# A nanobody against 7,8-dihydroneopterin aldolase

The target is 7,8-dihydroneopterin aldolase from a Xanthomonadales bacterium: MDTIFIRGYKIDAIIGIYSHEKKNKQPLIFNIEISYDTTQACDSDSIEHTVDYHQICNEIYDYVSQSSFNLIEALANKVAQMILAHTIVKEVVIEILKPNALENADTAGIKIARKQNSRY

The starting nanobody, numbered sequentially along its chain, is: QVQLVESGGGLVQAGGSLRLSCAASGFTIEGQSAWWYRQAPGKEREWVAAILGAGSFPWYADSVKGRFTISRDNAKNTVYLQMNSLKPEDTAVYYCNVRVTVGGGGRENYWGQGTQVTVSA

A model of the two together, with the target as the first chain:
Amino acid sequence: MDTIFIRGYKIDAIIGIYSHEKKNKQPLIFNIEISYDTTQACDSDSIEHTVDYHQICNEIYDYVSQSSFNLIEALANKVAQMILAHTIVKEVVIEILKPNALENADTAGIKIARKQNSRY
Amino acid sequence: QVQLVESGGGLVQAGGSLRLSCAASGFTIEGQSAWWYRQAPGKEREWVAAILGAGSFPWYADSVKGRFTISRDNAKNTVYLQMNSLKPEDTAVYYCNVRVTVGGGGRENYWGQGTQVTVSA
């Protein structure tokens, strides 16, 4: 099982509980790792058997840019569910960074891992 | 020639149901994100539901959750919006939008002409 990844994917979004956070979009940075069985893609050299990360990034952008979550954990979990709706995906790791969250830190953020149908 | 055609609108009493269809021609909807929007007179167009990407991830506005269901039939190249438990507040022109991912990660946006839904008290 191999991993494709997206690093530094930037989306401005409404996130947080404070009034200024609900009125203004803030930059978020997504680091995403997607694990799947690459056997069929490698054997066929066909885009029909791979994870289309252009399409996944467009889906994430459309979802996140229109969302207004209070908690970054809830946002991360929903993005993971959206990626796992692609049945070829076995596991996803999502890191979301809020670079403007803390004055004296480069960033704060959340990192989660989710598996396809692990308990369901 | 790319075209989206909505149908299935009409007049219905509160509590009733309608199913909207969005038939695509000139491109394949499989794997694409499809969206339903609505616009009531004097209001801005608002998002209602989406079915995102090849994973067919459904997503709903809070005002319609539990009442509306979006789906896609790839064989018929058609997106549906099943609307149950309709309220007068659901009265609007409903628009279908499909966002096609193209080379280089860009996208094309296609819109239908809209279909009128009127819900009487």

All structures and binding effects here are computer predictions, not measurements.

## CDR2 and the neighboring loops

Think of L52I+A54P+R99K as a predicted upgrade to binding. The starting nanobody cannot be placed reliably on the target, but this variant can. In CDR2, I52 rests against target E59, Y63 and M82, and P54 against target A85 and H86, while K99 in CDR3 meets target D62. This becomes the parent, the design on which further substitutions are made.

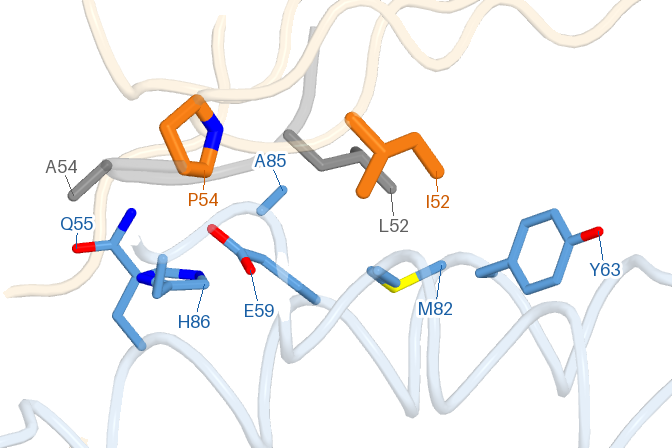
L52I+A54P, with old side chains in gray, new ones in orange, and target residues including E59, Y63, M82 and H86 in blue. Each close-up shows one of several predicted models, with close polar atoms joined by dashes; the text goes by what most predictions agree on, which may be fewer bonds.

Following I52L, the nanobody is predicted to bind far more weakly. This lone reversion leaves no dependable pose. Leucine and isoleucine are similarly large and hydrophobic, so the fit against target E59, Y63 and M82 probably depends on where the side chain branches. The parent keeps I52.

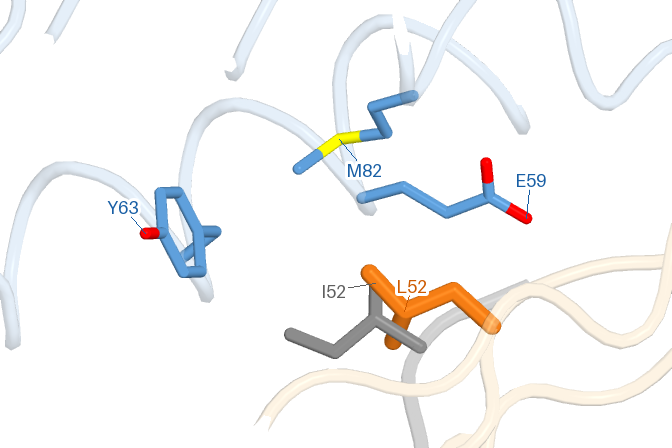
I52L beside target E59, Y63 and M82.

For the G55Q+W59F+G104E+G106N variant, the modelled interface binds far worse. In the parent, W59 lies against target Y63, Q66 and S67, and the three glycines skim the surface. The variant has no clear placement, which could reflect the smaller ring or crowding where the glycines were.

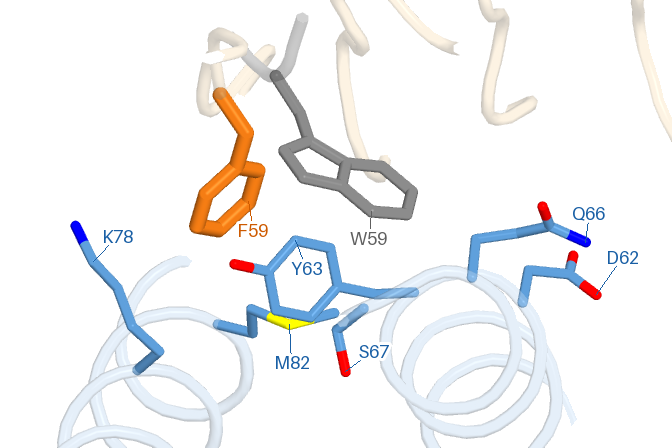
W59F near target Y63, Q66 and S67.

Think of G31D+I52H+K99Y as a large predicted downgrade. The parent's G31 backbone hydrogen-bonds to target Q55, but neither this nor any other contact can be assigned in the variant. A polar histidine may suit target M82 poorly, and tyrosine removes a positive charge beside target D62.

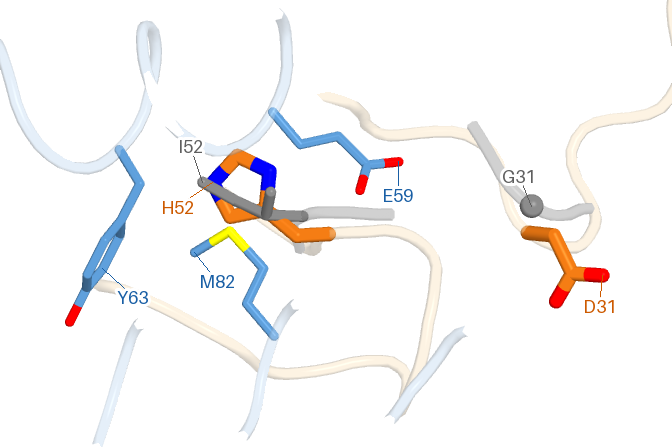
I52H+G31D overlaid on the parent's pose, with target E59, Y63 and M82.

Following I52K+P54I+F57I+G104R, expected binding is much weaker, and the pose becomes uncertain. The parent's I52 and F57 both lean on target Y63 and M82. Putting a charge into this hydrophobic cluster while removing an aromatic ring is a plausible cause, though the other substitutions may contribute.

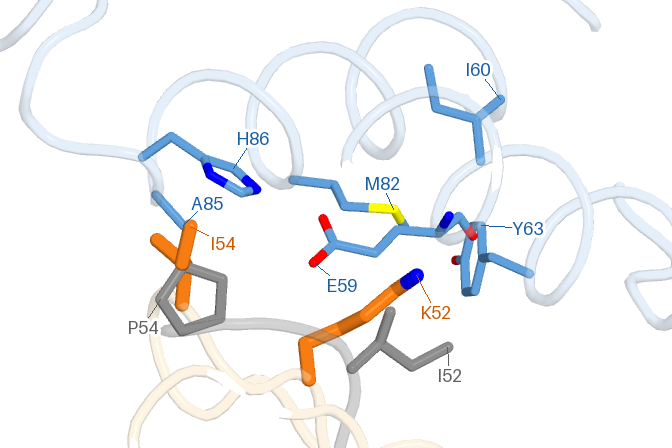
I52K+P54I overlaid on the parent's pose, near target Y63, M82, A85 and H86.

For S33N+G53D+G55E, computed binding is far worse, with no convincing placement. The parent's S33 and G53 graze target E59, and its G55 grazes target A85. The new side chains may lack room, and an aspartate could also be repelled by target E59.

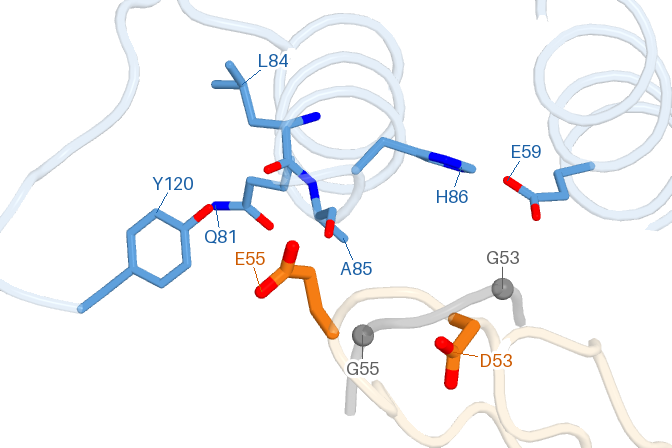
G55E+G53D overlaid on the parent's pose, near target E59, A85 and H86.

G31A+I52N+G55L+G105T amounts to a steep downgrade in predicted binding. The nanobody again finds no reliable position. Asparagine offers target Y63 and M82 less hydrophobic surface than isoleucine, and replacing three glycines may restrict the loops.

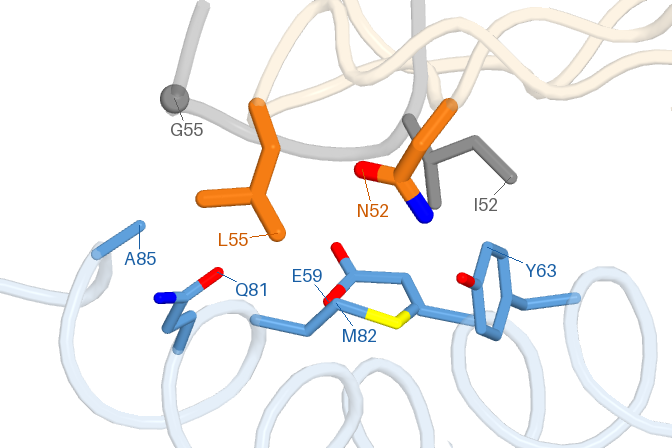
I52N+G55L with target E59, Y63, M82 and A85.

## Around target Y63, K78 and M82

Following W59L, the nanobody is predicted to bind much more strongly. Where tryptophan touches target Y63, Q66 and S67, leucine touches target Y63, K78 and M82. Binder W35 and W47 gain contact with target Y63, and binder F57 with target Q81, although W35 leaves target Q66 and P54 leaves target A85. The smaller side chain probably lets its neighbors settle around the target's tyrosine. This variant becomes the parent.

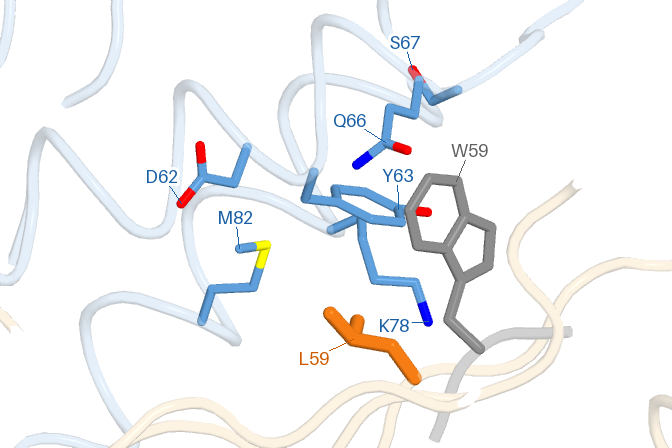
W59L among target Y63, Q66, S67, K78 and M82.

For the F57Q+K99Y+G106Y+R107G variant, the modelled interface binds far worse and has no trustworthy geometry. The parent's F57 spreads across target K78, Q81, M82 and A85, while its R107 hydrogen-bonds to the backbone of target N58 and forms a salt bridge with target D62. Losing that ring along with both positive charges near target D62 probably weakens two regions at once.

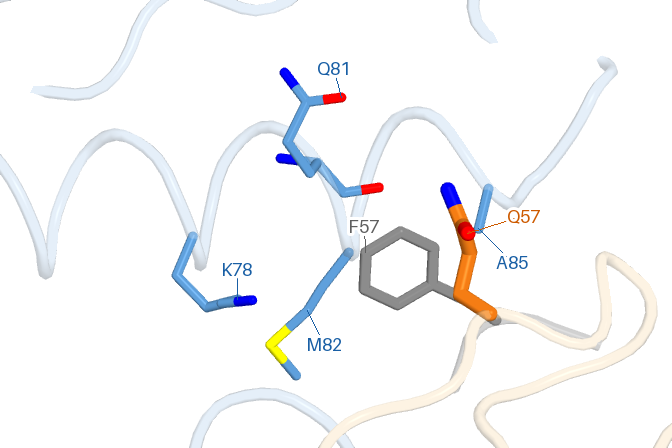
F57Q overlaid on the parent's pose, with target K78, Q81, M82 and A85.

Think of I52L+L59F+T101V as a major predicted downgrade, leaving the pose unresolved. Valine lacks the hydroxyl that could explain the parent's hydrogen bond from T101 to target N58, and phenylalanine adds bulk beside target Y63. Because I52L was damaging alone, neither of these can be judged separately.

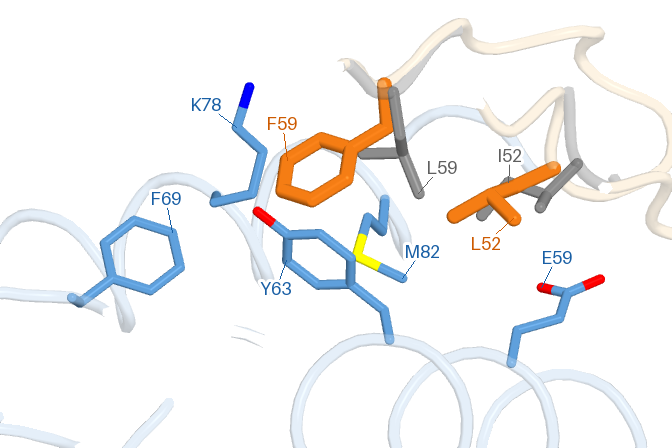
L59F+I52L overlaid on the parent's pose, near target E59, Y63, K78 and M82.

## Loop positions in and around the contact surface

Following A34G+P58I+V100F+N109E, predicted binding is stronger, and all four substitutions pass into the parent. None of these positions holds a steady target contact before or after, and binder L59 even loses its contact with target M82. The contacts do not explain the gain.

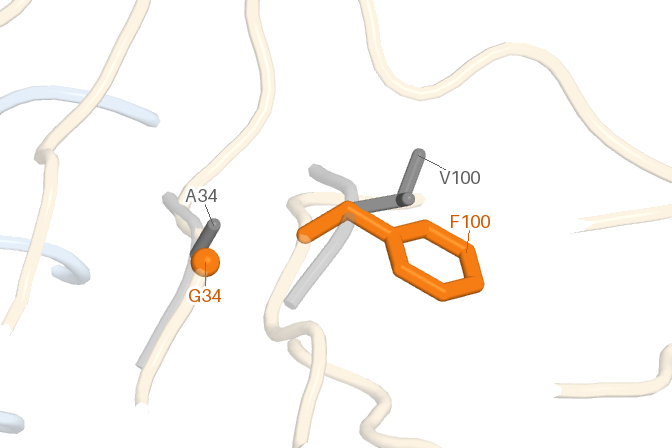
A34G+V100F, with no target residue near enough to draw.

For W35L+P54G+G105K, the computed interface binds far worse. The parent's W35 covers target D62 and Y63, whereas leucine meets target Q66. Binder position 54 leaves target H86 and only brushes target E59, and position 105 loses its backbone hydrogen bond to target N58. Framework residues Y37 and W47 lose their contacts with target Q66 and Y63, respectively. New contacts from binder S33 and I52 to target D62 apparently cannot compensate.

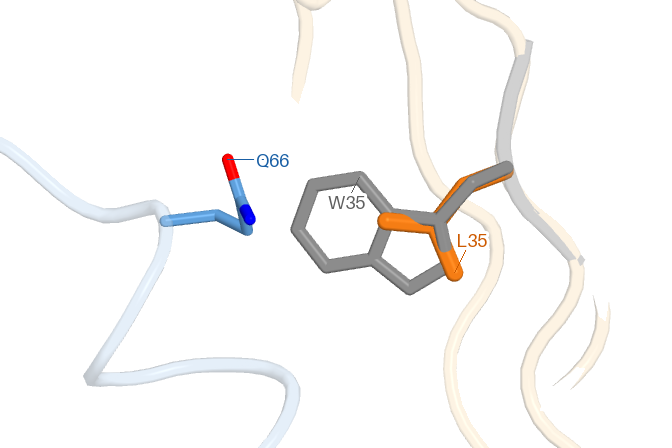
W35L beside target Q66, with the parent overlaid on the variant's pose.

Think of S33K+F57Y+G104S+R107F as a large downgrade in expected binding. No reliable complex emerges. Phenylalanine cannot reproduce the salt bridge from binder R107 to target D62, and lysine may be too long for position 33 despite the opposite charge on nearby target E59.

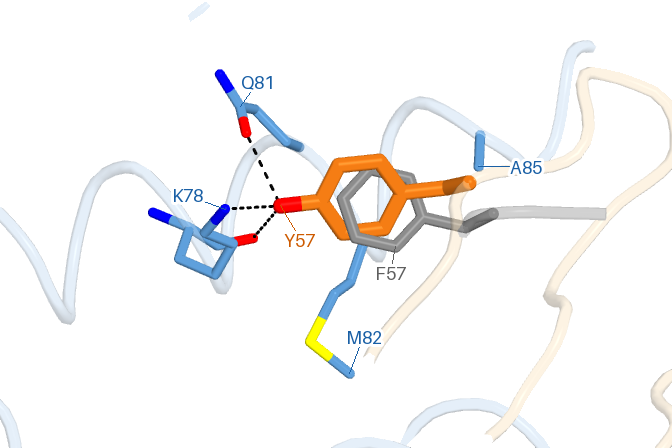
F57Y with target K78, Q81, M82 and A85.

## CDR3 and the helix carrying target N58 and D62

Following V102L, the nanobody is predicted to bind about as strongly as before. Neither side chain makes lasting contact with the target, which may explain the tolerance, although binder G105 loses its backbone hydrogen bond to target N58. The parent keeps V102.

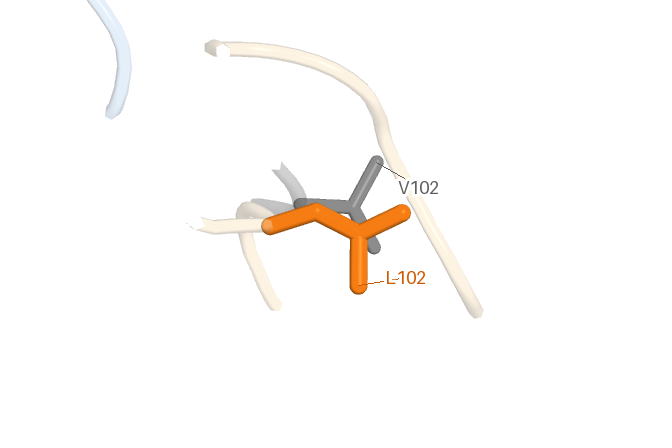
V102L, with no target residue within drawing range.

For the S56G+G103P+E108G variant, the modelled interface binds better, making this the parent. None of the three positions steadily engages the target in either form, and binder T101 stops resting against target H54 and Q55. Glycine frees a backbone and proline restrains it, so loop shape may be responsible, but the contacts offer no explanation.

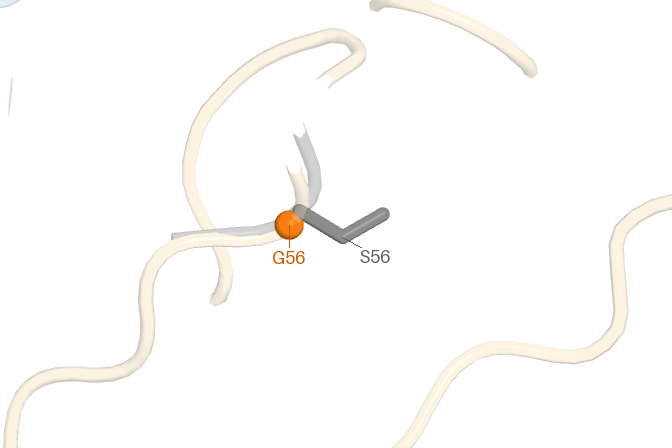
S56G, with no target residue close enough to show.

K99V+T101K+G105A+R107K is a large predicted downgrade. The pose shifts: V99 meets target Q55 instead of D62, and K101 trades the hydrogen bond to target N58 for bonds to the backbone of target I47 and T50. Binder positions 105 and 107, which also held target N58, disengage. Binder S33 gains hydrogen bonds, but G31, W35 and Y37 lose interactions, suggesting that this part of CDR3 helps position the whole nanobody.

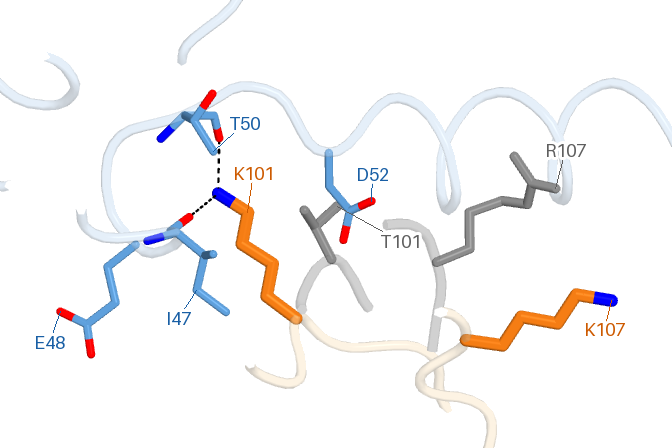
T101K+R107K near target I47, T50 and D52, with the parent overlaid on the variant's pose.

Following F57Y+G104N+G105R+R107Q, computed binding is weaker. Y57 keeps most of the ring's contacts and adds a hydrogen bond to target K78, but leaves target A85. The pose shifts, N104 and R105 make no steady contact, and Q107 only skims target H54 and N58, where arginine lay against target N58 and Y61. The looser CDR3 may matter more than the added hydroxyl, though this variant cannot separate them.

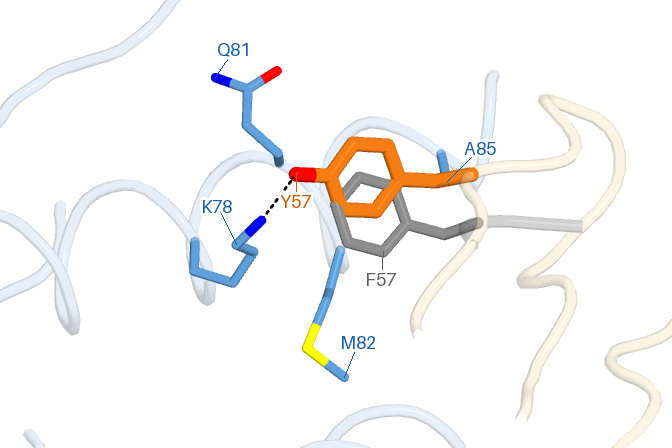
F57Y beside target K78, Q81, M82 and A85.

For the K99R variant, the predicted interface binds worse, so lysine stays. Arginine turns a simple contact with target D62 into a salt bridge, and binder W47 and I52 gain interactions. However, binder W35 loses target Y63, and Y37 loses both its hydrogen bond and its packing with target Q66. The bulkier charged group seems to disturb more than it adds.

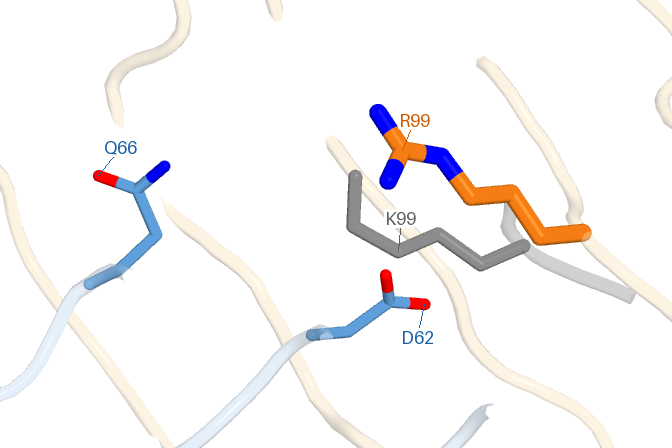
K99R with target D62 and Q66.

## The whole interface

The best design carries A34G+L52I+A54P+S56G+P58I+W59L+R99K+V100F+G103P+E108G+N109E. It has a confidently modelled interface and is predicted to bind far better than the starting nanobody.

Its sequence is: QVQLVESGGGLVQAGGSLRLSCAASGFTIEGQSGWWYRQAPGKEREWVAAIIGPGGFILYADSVKGRFTISRDNAKNTVYLQMNSLKPEDTAVYYCNVKFTVPGGGRGEYWGQGTQVTVSA

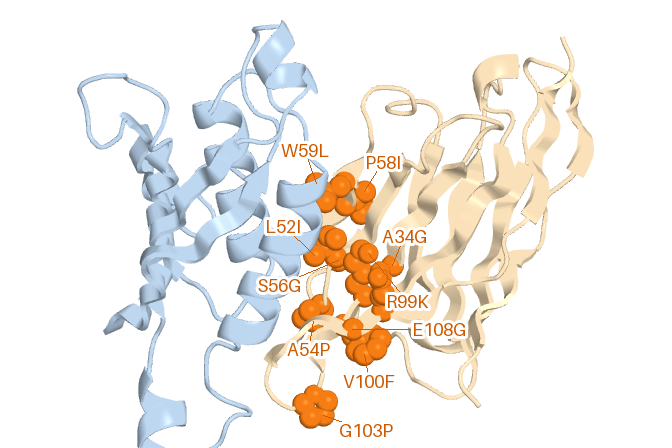
The final complex, with the target in pale blue, the binder in pale orange and side chains that differ from the start as orange spheres.

The predictions favor a closely fitted hydrophobic CDR2. The firmest evidence, from single substitutions, supports isoleucine over leucine at binder position 52, beside target E59, and leucine over tryptophan at 59, against target Y63 and K78. In CDR3, the same kind of evidence supports lysine over arginine at 99, beside target D62.

Other preferences rest on contacts and grouped substitutions. Binder F57 supplies a ring across target K78, Q81, M82 and A85, and P54 meets target H86. The binder's aromatic W35, Y37 and W47 cover the stretch around target Y63 and Q66. Target N58 takes hydrogen bonds from binder T101 and the backbones of G105 and G106, with R107 alongside, while binder G31 offers its backbone to target Q55.

The predictions discourage combinations that put polar or charged residues at binder position 52, remove the rings at 35 or 57, or enlarge the glycines that touch the target. Loop positions without steady contacts are more open to change, and a new salt bridge or hydrogen bond is best judged by what happens to the rest of the interface.